# Nanobody substitutions at an interface with GrpE

Target, protein GrpE from an uncultured bacterium: MTTKDENQIENKNEDTNDFESLENEINELKNKEQEEIEWDFTKAVSELNLLKDSLARAQADYQNLLRRVERDKLDMWIYITSNVVLKILPFVDNLERLISVTPEDLQCGSLFEWIKSTYSGIIKTLESMWIKSYDSIWQEVDANLHEVMSQLPWKQWVIIQEFEKWYKLQDKIIRHAKVIVGNWEE

Starting nanobody, numbered sequentially like the target: QVQLQQSGGGLVQAGGSLRLSCAASGRTGYLYYTGWFRQAPGKEREFVGGINWITGSTTYADSVRGRFTISRDDAKATVYLQMNSLKPEDTAVYYCATQIMYLPGGPYPAEDIWGQGTQVTVSS

Structure prediction before any mutation:
Amino acid sequence: MTTKDENQIENKNEDTNDFESLENEINELKNKEQEEIEWDFTKAVSELNLLKDSLARAQADYQNLLRRVERDKLDMWIYITSNVVLKILPFVDNLERLISVTPEDLQCGSLFEWIKSTYSGIIKTLESMWIKSYDSIWQEVDANLHEVMSQLPWKQWVIIQEFEKWYKLQDKIIRHAKVIVGNWEE
Amino acid sequence: QVQLQQSGGGLVQAGGSLRLSCAASGRTGYLYYTGWFRQAPGKEREFVGGINWITGSTTYADSVRGRFTISRDDAKATVYLQMNSLKPEDTAVYYCATQIMYLPGGPYPAEDIWGQGTQVTVSS
């Protein structure tokens, strides 16, 4: 097919029509190629935009997950710490009671001072963990803080004895105080 | 047995200061909590504040917070109520009370011991 010369001299009218027809075919082929290139580019841009959108959603989901994890870590720490401390508090109460009922003749020894220092050290350690205790003696009962165990003749709703102090971790009540209240004016 | 002897009180002008004392005598090794109460004429007795002998922690009623201070002297088994910025509405008979814990083998709950009362009068 390298012999191109013979085909182009046959007919002046045919040559004119053949030349215009060939030029029209070349232009149509160029237009089709350009349309294919534009379609491929448009498809690539569309796929790029879909991937960008998918990436943005994945990044947003990841940031939301991180925020949820940090919130859940704080909630878990509060929950676990409250439960562990709640199990230890009865022994802290026992130490306070031991100190409060120690006979006077035993209160001047180094053993008694060591027991008091140990108790104080436990309380300071709890405070360093944002855990605080509060005295309720002779205050009015508050259903959010106190559990009434029994009643005696005294001013109604005034706490006359406390068996267990109430404790708080930051703003959360860990343990309600166990108290005896008055049931009428004394 | 524990007994409480109150001292201090008297007449003072508004804005003045007074210091009340509550001295415990007897078996003072069992003191658990000492509190101050007051009763104005025609009114119910109200809690003013108190101190825990084991921890030294203090508690105050809202009406006196920031103006009254409770302290103690362990050696004298004495509790003090320092009253500053006194107002006419602070006029009352002031009582101290101490809660003591029963000895091992004794009945529970604790026993309350009351002082005799002292008059505080704040003139305008």
């Amino acid at each position: 097919m390298t012999t191109k010369d013979e085909n182009q001299i046959e007919n002046k009218n045919e040559d004119t029509n053949d030349f215009e027809s060939l030029e029209n075919e070349i232009n149509e082929l160029k237009n089709k190629e350009q349309e294919e290139i534009e379609w491929d580019f448009t498809k690539a841009v569309s796929e790029l935009n879909l991937l960008k959108d998918s990436l943005a959603r994945a990044q947003a989901d990841y940031q939301n997950l991180l925020r949820r994890v940090e919130r859940d870590k704080l909630d878990m720490w509060i929950y676990i710490t409250s439960n562990v401390v709640l199990k230890i508090l009865p022994f802290v109460d026992n130490l306070e009671r031991l100190i409060s009922v120690t006979p006077e003749d035993l209160q001047c020894g180094s053993l008694f001072e060591w027991i008091k220092s140990t108790y104080s050290g436990i309380i300071k350690t709890l405070e360093s963990m944002w855990i605080k205790s509060y005295d309720s003696i002779w205050q009015e009962v508050d259903a959010n803080l106190h559990e009434v165990m029994s009643q005696l003749p005294w001013k109604q709703w005034v706490i006359i004895q406390e068996f267990e102090k109430w404790y708080k971790l930051q703003d959360k009540i860990i343990r309600h105080a166990k108290v005896i209240v008055g049931n009428w004016e004394e | 047995q524990v007994q409480l002897q109150q001292s201090g009180g008297g007449l003072v002008q508004a804005g003045g200061s007074l210091r009340l004392s509550c001295a415990a005598s007897g078996r003072t090794g069992y003191l658990y909590y000492t509190g101050w109460f007051r009763q104005a004429p025609g009114k119910e007795r109200e809690f003013v504040g108190g101190i825990n002998w084991i921890t030294g922690s203090t508690t105050y009623a809202d009406s006196v917070r920031g103006r009254f201070t409770i302290s103690r002297d362990d050696a004298k088994a004495t509790v003090y109520l320092q009253m500053n910025s006194l107002k006419p509405e602070d006029t009352a008979v002031y009582y101290c009370a101490t809660q003591i814990m029963y000895l091992p083998g004794g009945p529970y709950p604790a026993e309350d011991i009351w002082g005799q009362g002292t008059q505080v009068t704040v003139s305008s």

All structures and outcomes here come from prediction, not measurement.

## The target's W138 face and the CDR1 backbone

Step 1 is Y33R/Q99E. Binder Y33 in CDR1 lies against target D135, I137 and W138, while Q99 in CDR3 rests on W138 and hydrogen bonds to the target's I160 backbone. The pair is strongly disfavored by the calculation. No reliable pose emerges. Two new charges beside a tryptophan may be hard to accommodate, though their effects cannot be separated.

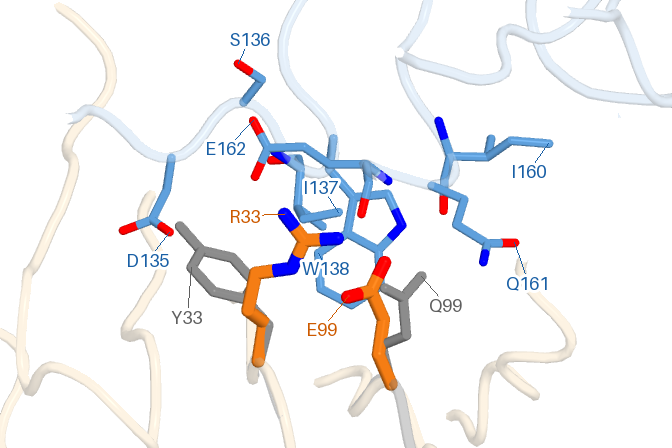
Y33R/Q99E laid onto the earlier pose near target D135, I137, W138 and I160, with old side chains gray, new ones orange and target residues blue. Throughout, dashed lines are the polar contacts of just the one model drawn; only those that persist from model to model count as bonds in the text.

Step 2, L103G/D112Q, changes two CDR3 residues that only graze target V101 and W138, respectively. The predicted loss is large, and the binder cannot be placed with confidence. Such light contacts do not explain this; a glycine and a lost charge may unsettle the loop itself.

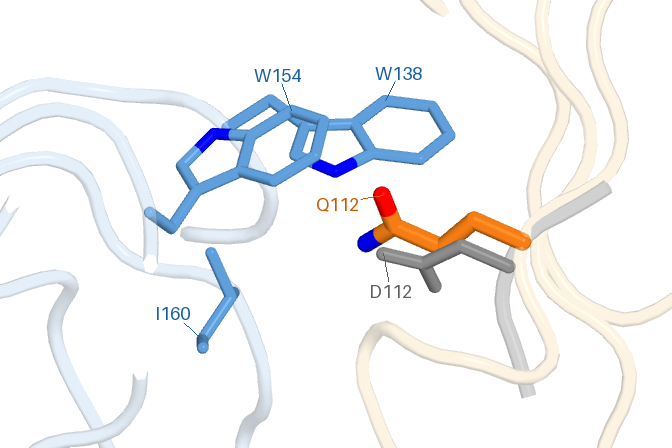
D112Q near target W138, W154 and I160.

In step 3, G29A/G35P replaces two CDR1 glycines. The G29 backbone hydrogen bonds to target Q107, and G35 brushes target W138. This variant is expected to be a much weaker binder, again without a dependable pose. Proline restricts the backbone and removes its hydrogen-bond donor, making G35P a plausible but unproven cause. The starting design remains the running best.

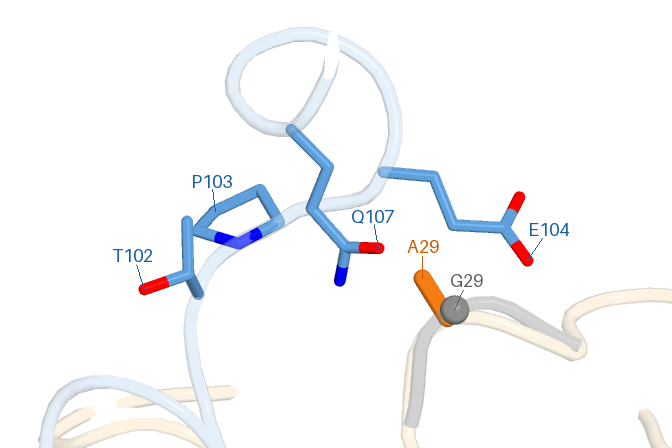
G29A laid onto the earlier pose near target T102, P103, E104 and Q107.

## CDR2 beside target Y119 and D135

Step 4 makes T55S/S57R. Binder T55 sits against target Y119, and S57 just reaches target D135. The calculation favors the pair, which becomes the running best. R57 forms a salt bridge with target E127, and both lies against target S133 and hydrogen bonds to its backbone. S55 keeps only light contact with Y119 and D135, while binder Y32 gains a hydrogen bond to target K165. Arginine's reach and positive charge probably account for the gain, although it is not tested alone.

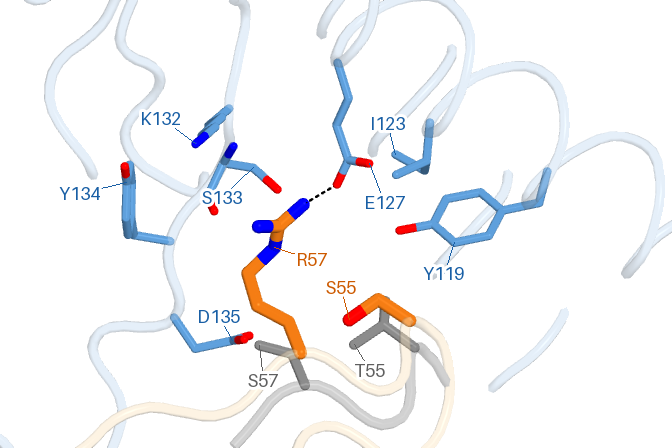
T55S/S57R near target Y119, E127, S133 and D135.

## The loops around target S100 and V101

Step 5 is the single substitution M101H in CDR3, where the methionine skims target S100, V101 and Q161. The result is a predicted gain, and H101 is carried forward. The histidine touches S100 and V101 only lightly in this model, so the contacts offer little explanation. A polar ring may suit this partly polar surface better than methionine does.

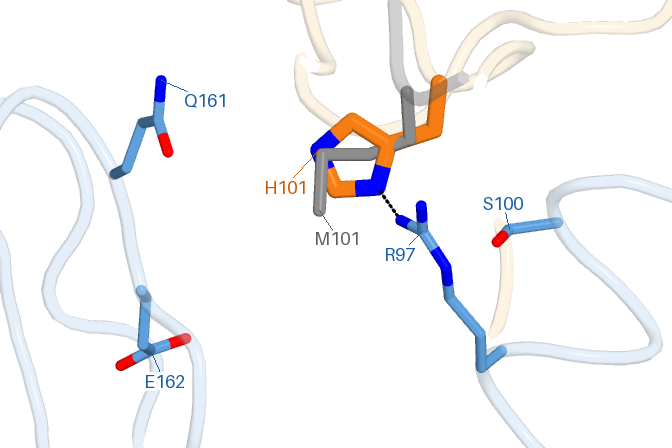
M101H near target R97, S100 and Q161.

Step 6 combines G29S/L31R in CDR1 with A110P in CDR3. In the running best, the G29 backbone hydrogen bonds to target E104 and Q107, while L31 and A110 have no consistent partner. The variant is expected to be a stronger binder and becomes the running best. S29 now rests on target V101 and P110 on target Q161, while R31 finds no regular contact.

CDR1 also rearranges: binder R27 meets E104, the T28 backbone bonds to Q107, and Y30 leaves target P103 and E104 for I99. A better-seated CDR1 or a stiffer CDR3 could be responsible. Position 29 evidently can carry a small side chain, which adds to the suspicion of G35P in step 3.

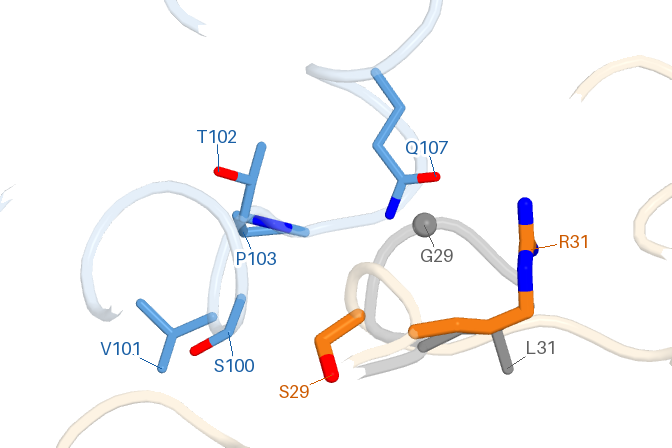
G29S/L31R near target V101, P103 and Q107, with the old binder laid onto the new pose.

## CDR1 and CDR2 along the target's helices

Step 7 tries Y30K/T59S. Binder Y30 nestles among target I99, S100, Q107, F112 and K116, hydrogen bonds to K116, and pairs backbone to backbone with target T102. T59 in CDR2 grazes target D135 and Q139. The calculation disfavors the pair. K30 retains only a touch on S100, and a new hydrogen bond from S59 to Q139 does not compensate. Lysine probably cannot cover this site as a broad ring does, and its charge is a poor match for K116.

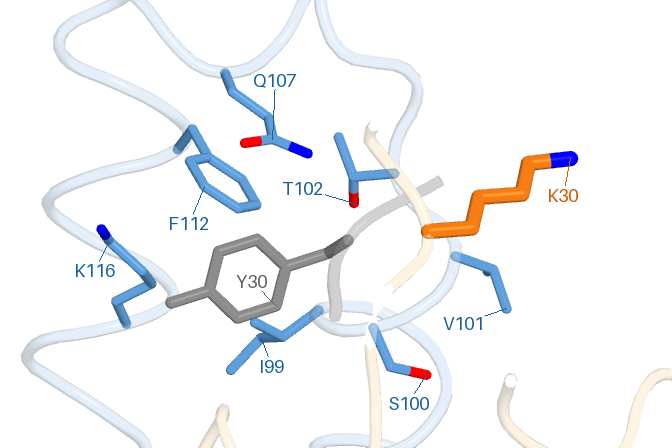
Y30K near target I99, S100, Q107, F112 and K116.

Step 8 is Y32A/S55Q. Binder Y32 hydrogen bonds to target E96 and K165 and lies against E96, S100 and I137; S55 is in light contact with target Y119 and D135. A large predicted loss follows. A32 hardly reaches S100, whereas Q55 rests on Y119 and hydrogen bonds to it. Losing the tyrosine's ring and hydroxyl likely outweighs that addition. Binder residues 27 to 29 also lose their contacts with target E104, Q107 and V101.

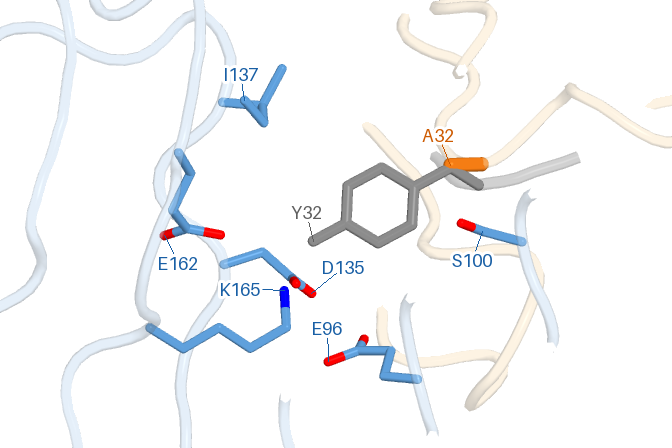
Y32A near target E96, S100, I137 and K165.

In step 9, I54Q/P110Q alters the CDR2 isoleucine that fits against target E96, I99, S100 and Y119, and the proline on target Q161. The variant is expected to bind much more weakly. Q54 keeps three neighbors but loses Y119, Q110 only brushes Q161, and the same CDR1 contacts slip. A polar amide may be a poor replacement for isoleucine between I99 and Y119, though losing the proline could also matter.

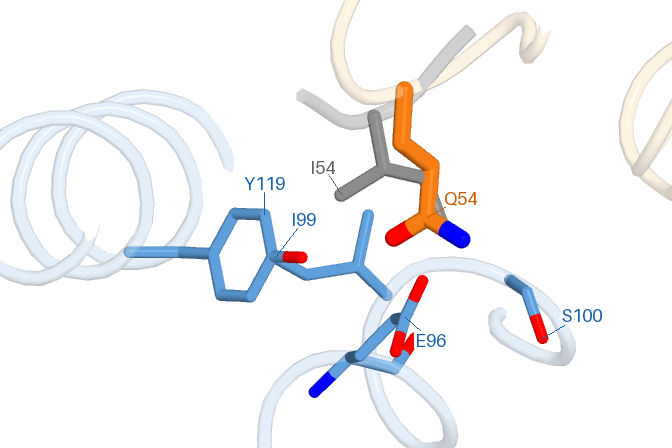
I54Q near target E96, I99, S100 and Y119.

Step 10 makes Y30G/R31L/H101Q. Binder Y30 fills its site by target I99 and F112, and R31 has no consistent partner. H101, as modelled in the running best, lies on target S100 and hydrogen bonds to it and to target R97. The combination is a predicted loss. G30 barely reaches S100, L31 stays out of regular contact, and Q101 keeps the S100 bond and meets target V101 but loses R97. As in step 7, removal of the Y30 ring is the likeliest cause, though neither step isolates it.

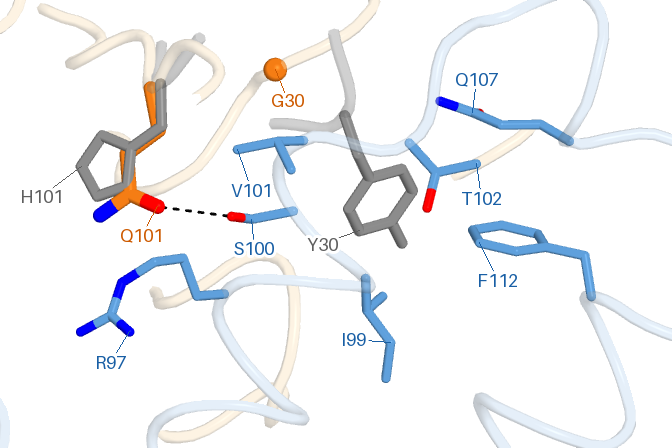
Y30G/H101Q near target R97, I99, S100 and F112.

Step 11 is Y32R/T98M/L103Y. Binder Y32 bridges target E96 and K165, while in CDR3 T98 grazes target W138 and L103 rests on target V101. The calculation strongly disfavors the set. Neither R32 nor Y103 holds a steady contact, and M98 remains marginal. Arginine might seem suited to E96, but it would also face K165. Together with step 8, this suggests that the site prefers a neutral ring able to bond with both.

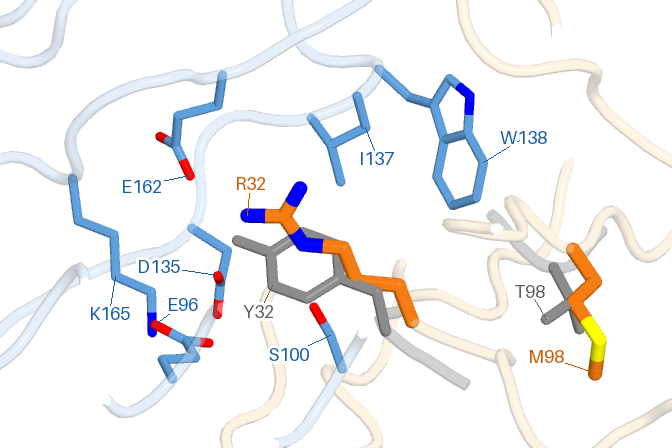
Y32R/T98M near target E96, I137, W138 and K165.

Step 12 tests I54Y alone, replacing the isoleucine among target E96, I99, S100 and Y119. The predicted loss is large. Y54 keeps I99 and S100 and adds a hydrogen bond to the S100 backbone, but loses E96 and Y119. Both glutamine and tyrosine give up Y119, so the site probably needs a compact, nonpolar shape.

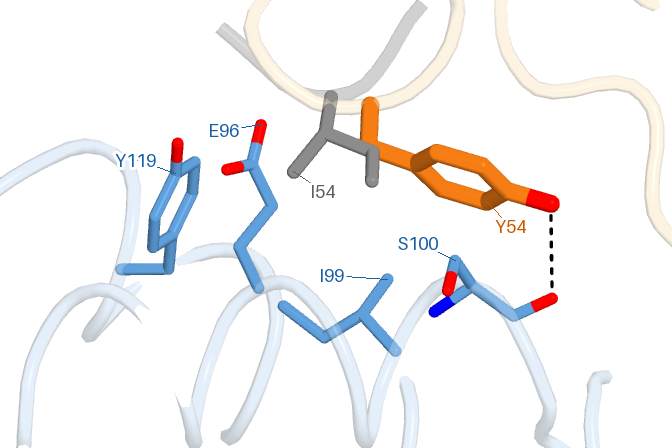
I54Y near target E96, I99, S100 and Y119.

## Around target D135 and the edge of CDR1

Step 13 combines N52R/S55N/L103N. Binder N52 in CDR2 hydrogen bonds to target E96 and D135 and sits against the latter. S55 lightly touches target Y119 and D135, and L103 lies on target V101. The variant is strongly disfavored by the calculation and has no trustworthy pose. Despite the acidic neighbors, arginine may be too long for the space asparagine occupies, but either of the other substitutions could contribute.

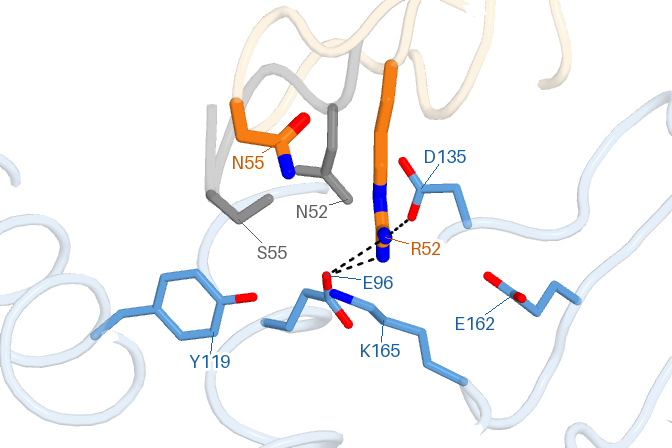
N52R/S55N near target E96, Y119 and D135.

Step 14 is T28I/L103A. The backbone of binder T28 hydrogen bonds to target Q107 and to the target's E104 backbone, and L103 contacts target V101. This design is expected to be a weaker binder. A103 still reaches V101, but I28 loses steady contact, S29 leaves V101, and Y30 loses its hold on target S100 and T102. The pattern points toward a displaced CDR1: even a residue that binds through its backbone may need its side chain to shape the loop.

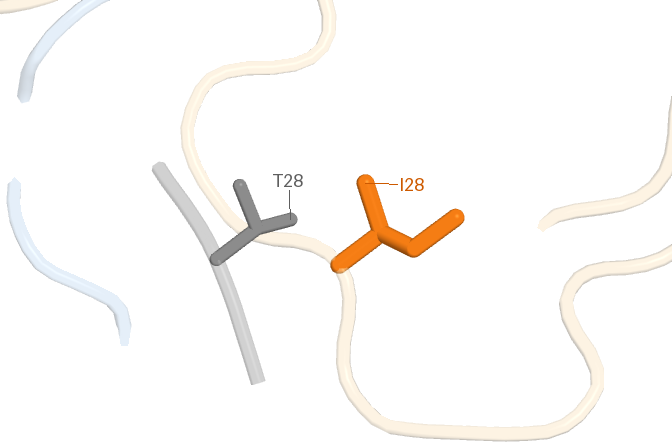
T28I, with no target residue close enough to be drawn.

Step 15, Y33F, removes just the hydroxyl from the ring that lies on target D135, I137 and W138. The calculation returns a large predicted loss. F33 keeps all three contacts, so local packing does not explain it. Binder residues 27 to 29 lose their earlier contacts, but this also happens with several unrelated substitutions and may be a symptom rather than the cause. The hydroxyl may help organize the binder's loops.

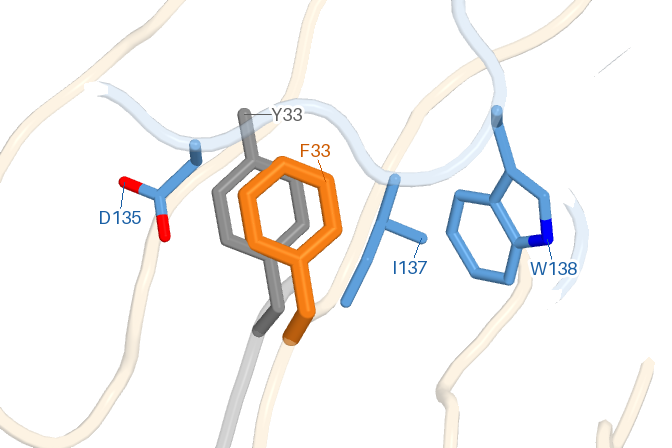
Y33F near target D135, I137 and W138.

## What the target wants

The best design overall comes from step 6 and carries G29S/L31R/T55S/S57R/M101H/A110P. It has a confidently modelled interface and is expected to be a much stronger binder than the start.

Its sequence: QVQLQQSGGGLVQAGGSLRLSCAASGRTSYRYYTGWFRQAPGKEREFVGGINWISGRTTYADSVRGRFTISRDDAKATVYLQMNSLKPEDTAVYYCATQIHYLPGGPYPPEDIWGQGTQVTVSS

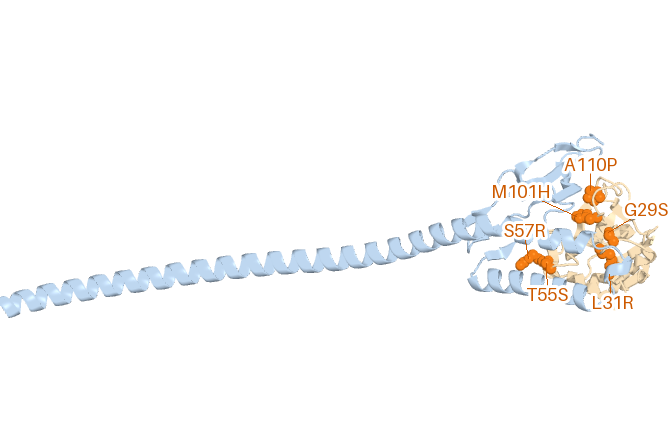
The whole final complex, with the target pale blue, the binder pale orange and side chains that differ from the start shown as orange spheres.

Along the target's helices, the predictions favor tyrosine at binder position 30 against I99, F112 and K116, tyrosine at 32 between E96 and K165, and a compact isoleucine at 54 against I99 and Y119. Histidine is preferred to methionine at binder position 101, beside target R97 and S100. Binder T28 and S29 appear to help seat CDR1 along target V101 to Q107.

Around target W138, they favor keeping Y33, hydroxyl included. Binder F37, F47, A97, Q99 and D112 also contact that tryptophan, though none is tested alone. Short, polar N52 suits target E96 and D135, long, positive R57 reaches target E127, and P110 rests on target Q161.

The predictions argue against stripping the CDR1 rings, putting a polar or bulky residue at 54, or placing proline at 35. Arginine appears useful at 57, but variants carrying it at 32, 33 or 52 are all strongly disfavored, so a nearby acid is not reason enough to add one. Single substitutions support the preferences at 33, 54 and 101; the others are inferred from combinations.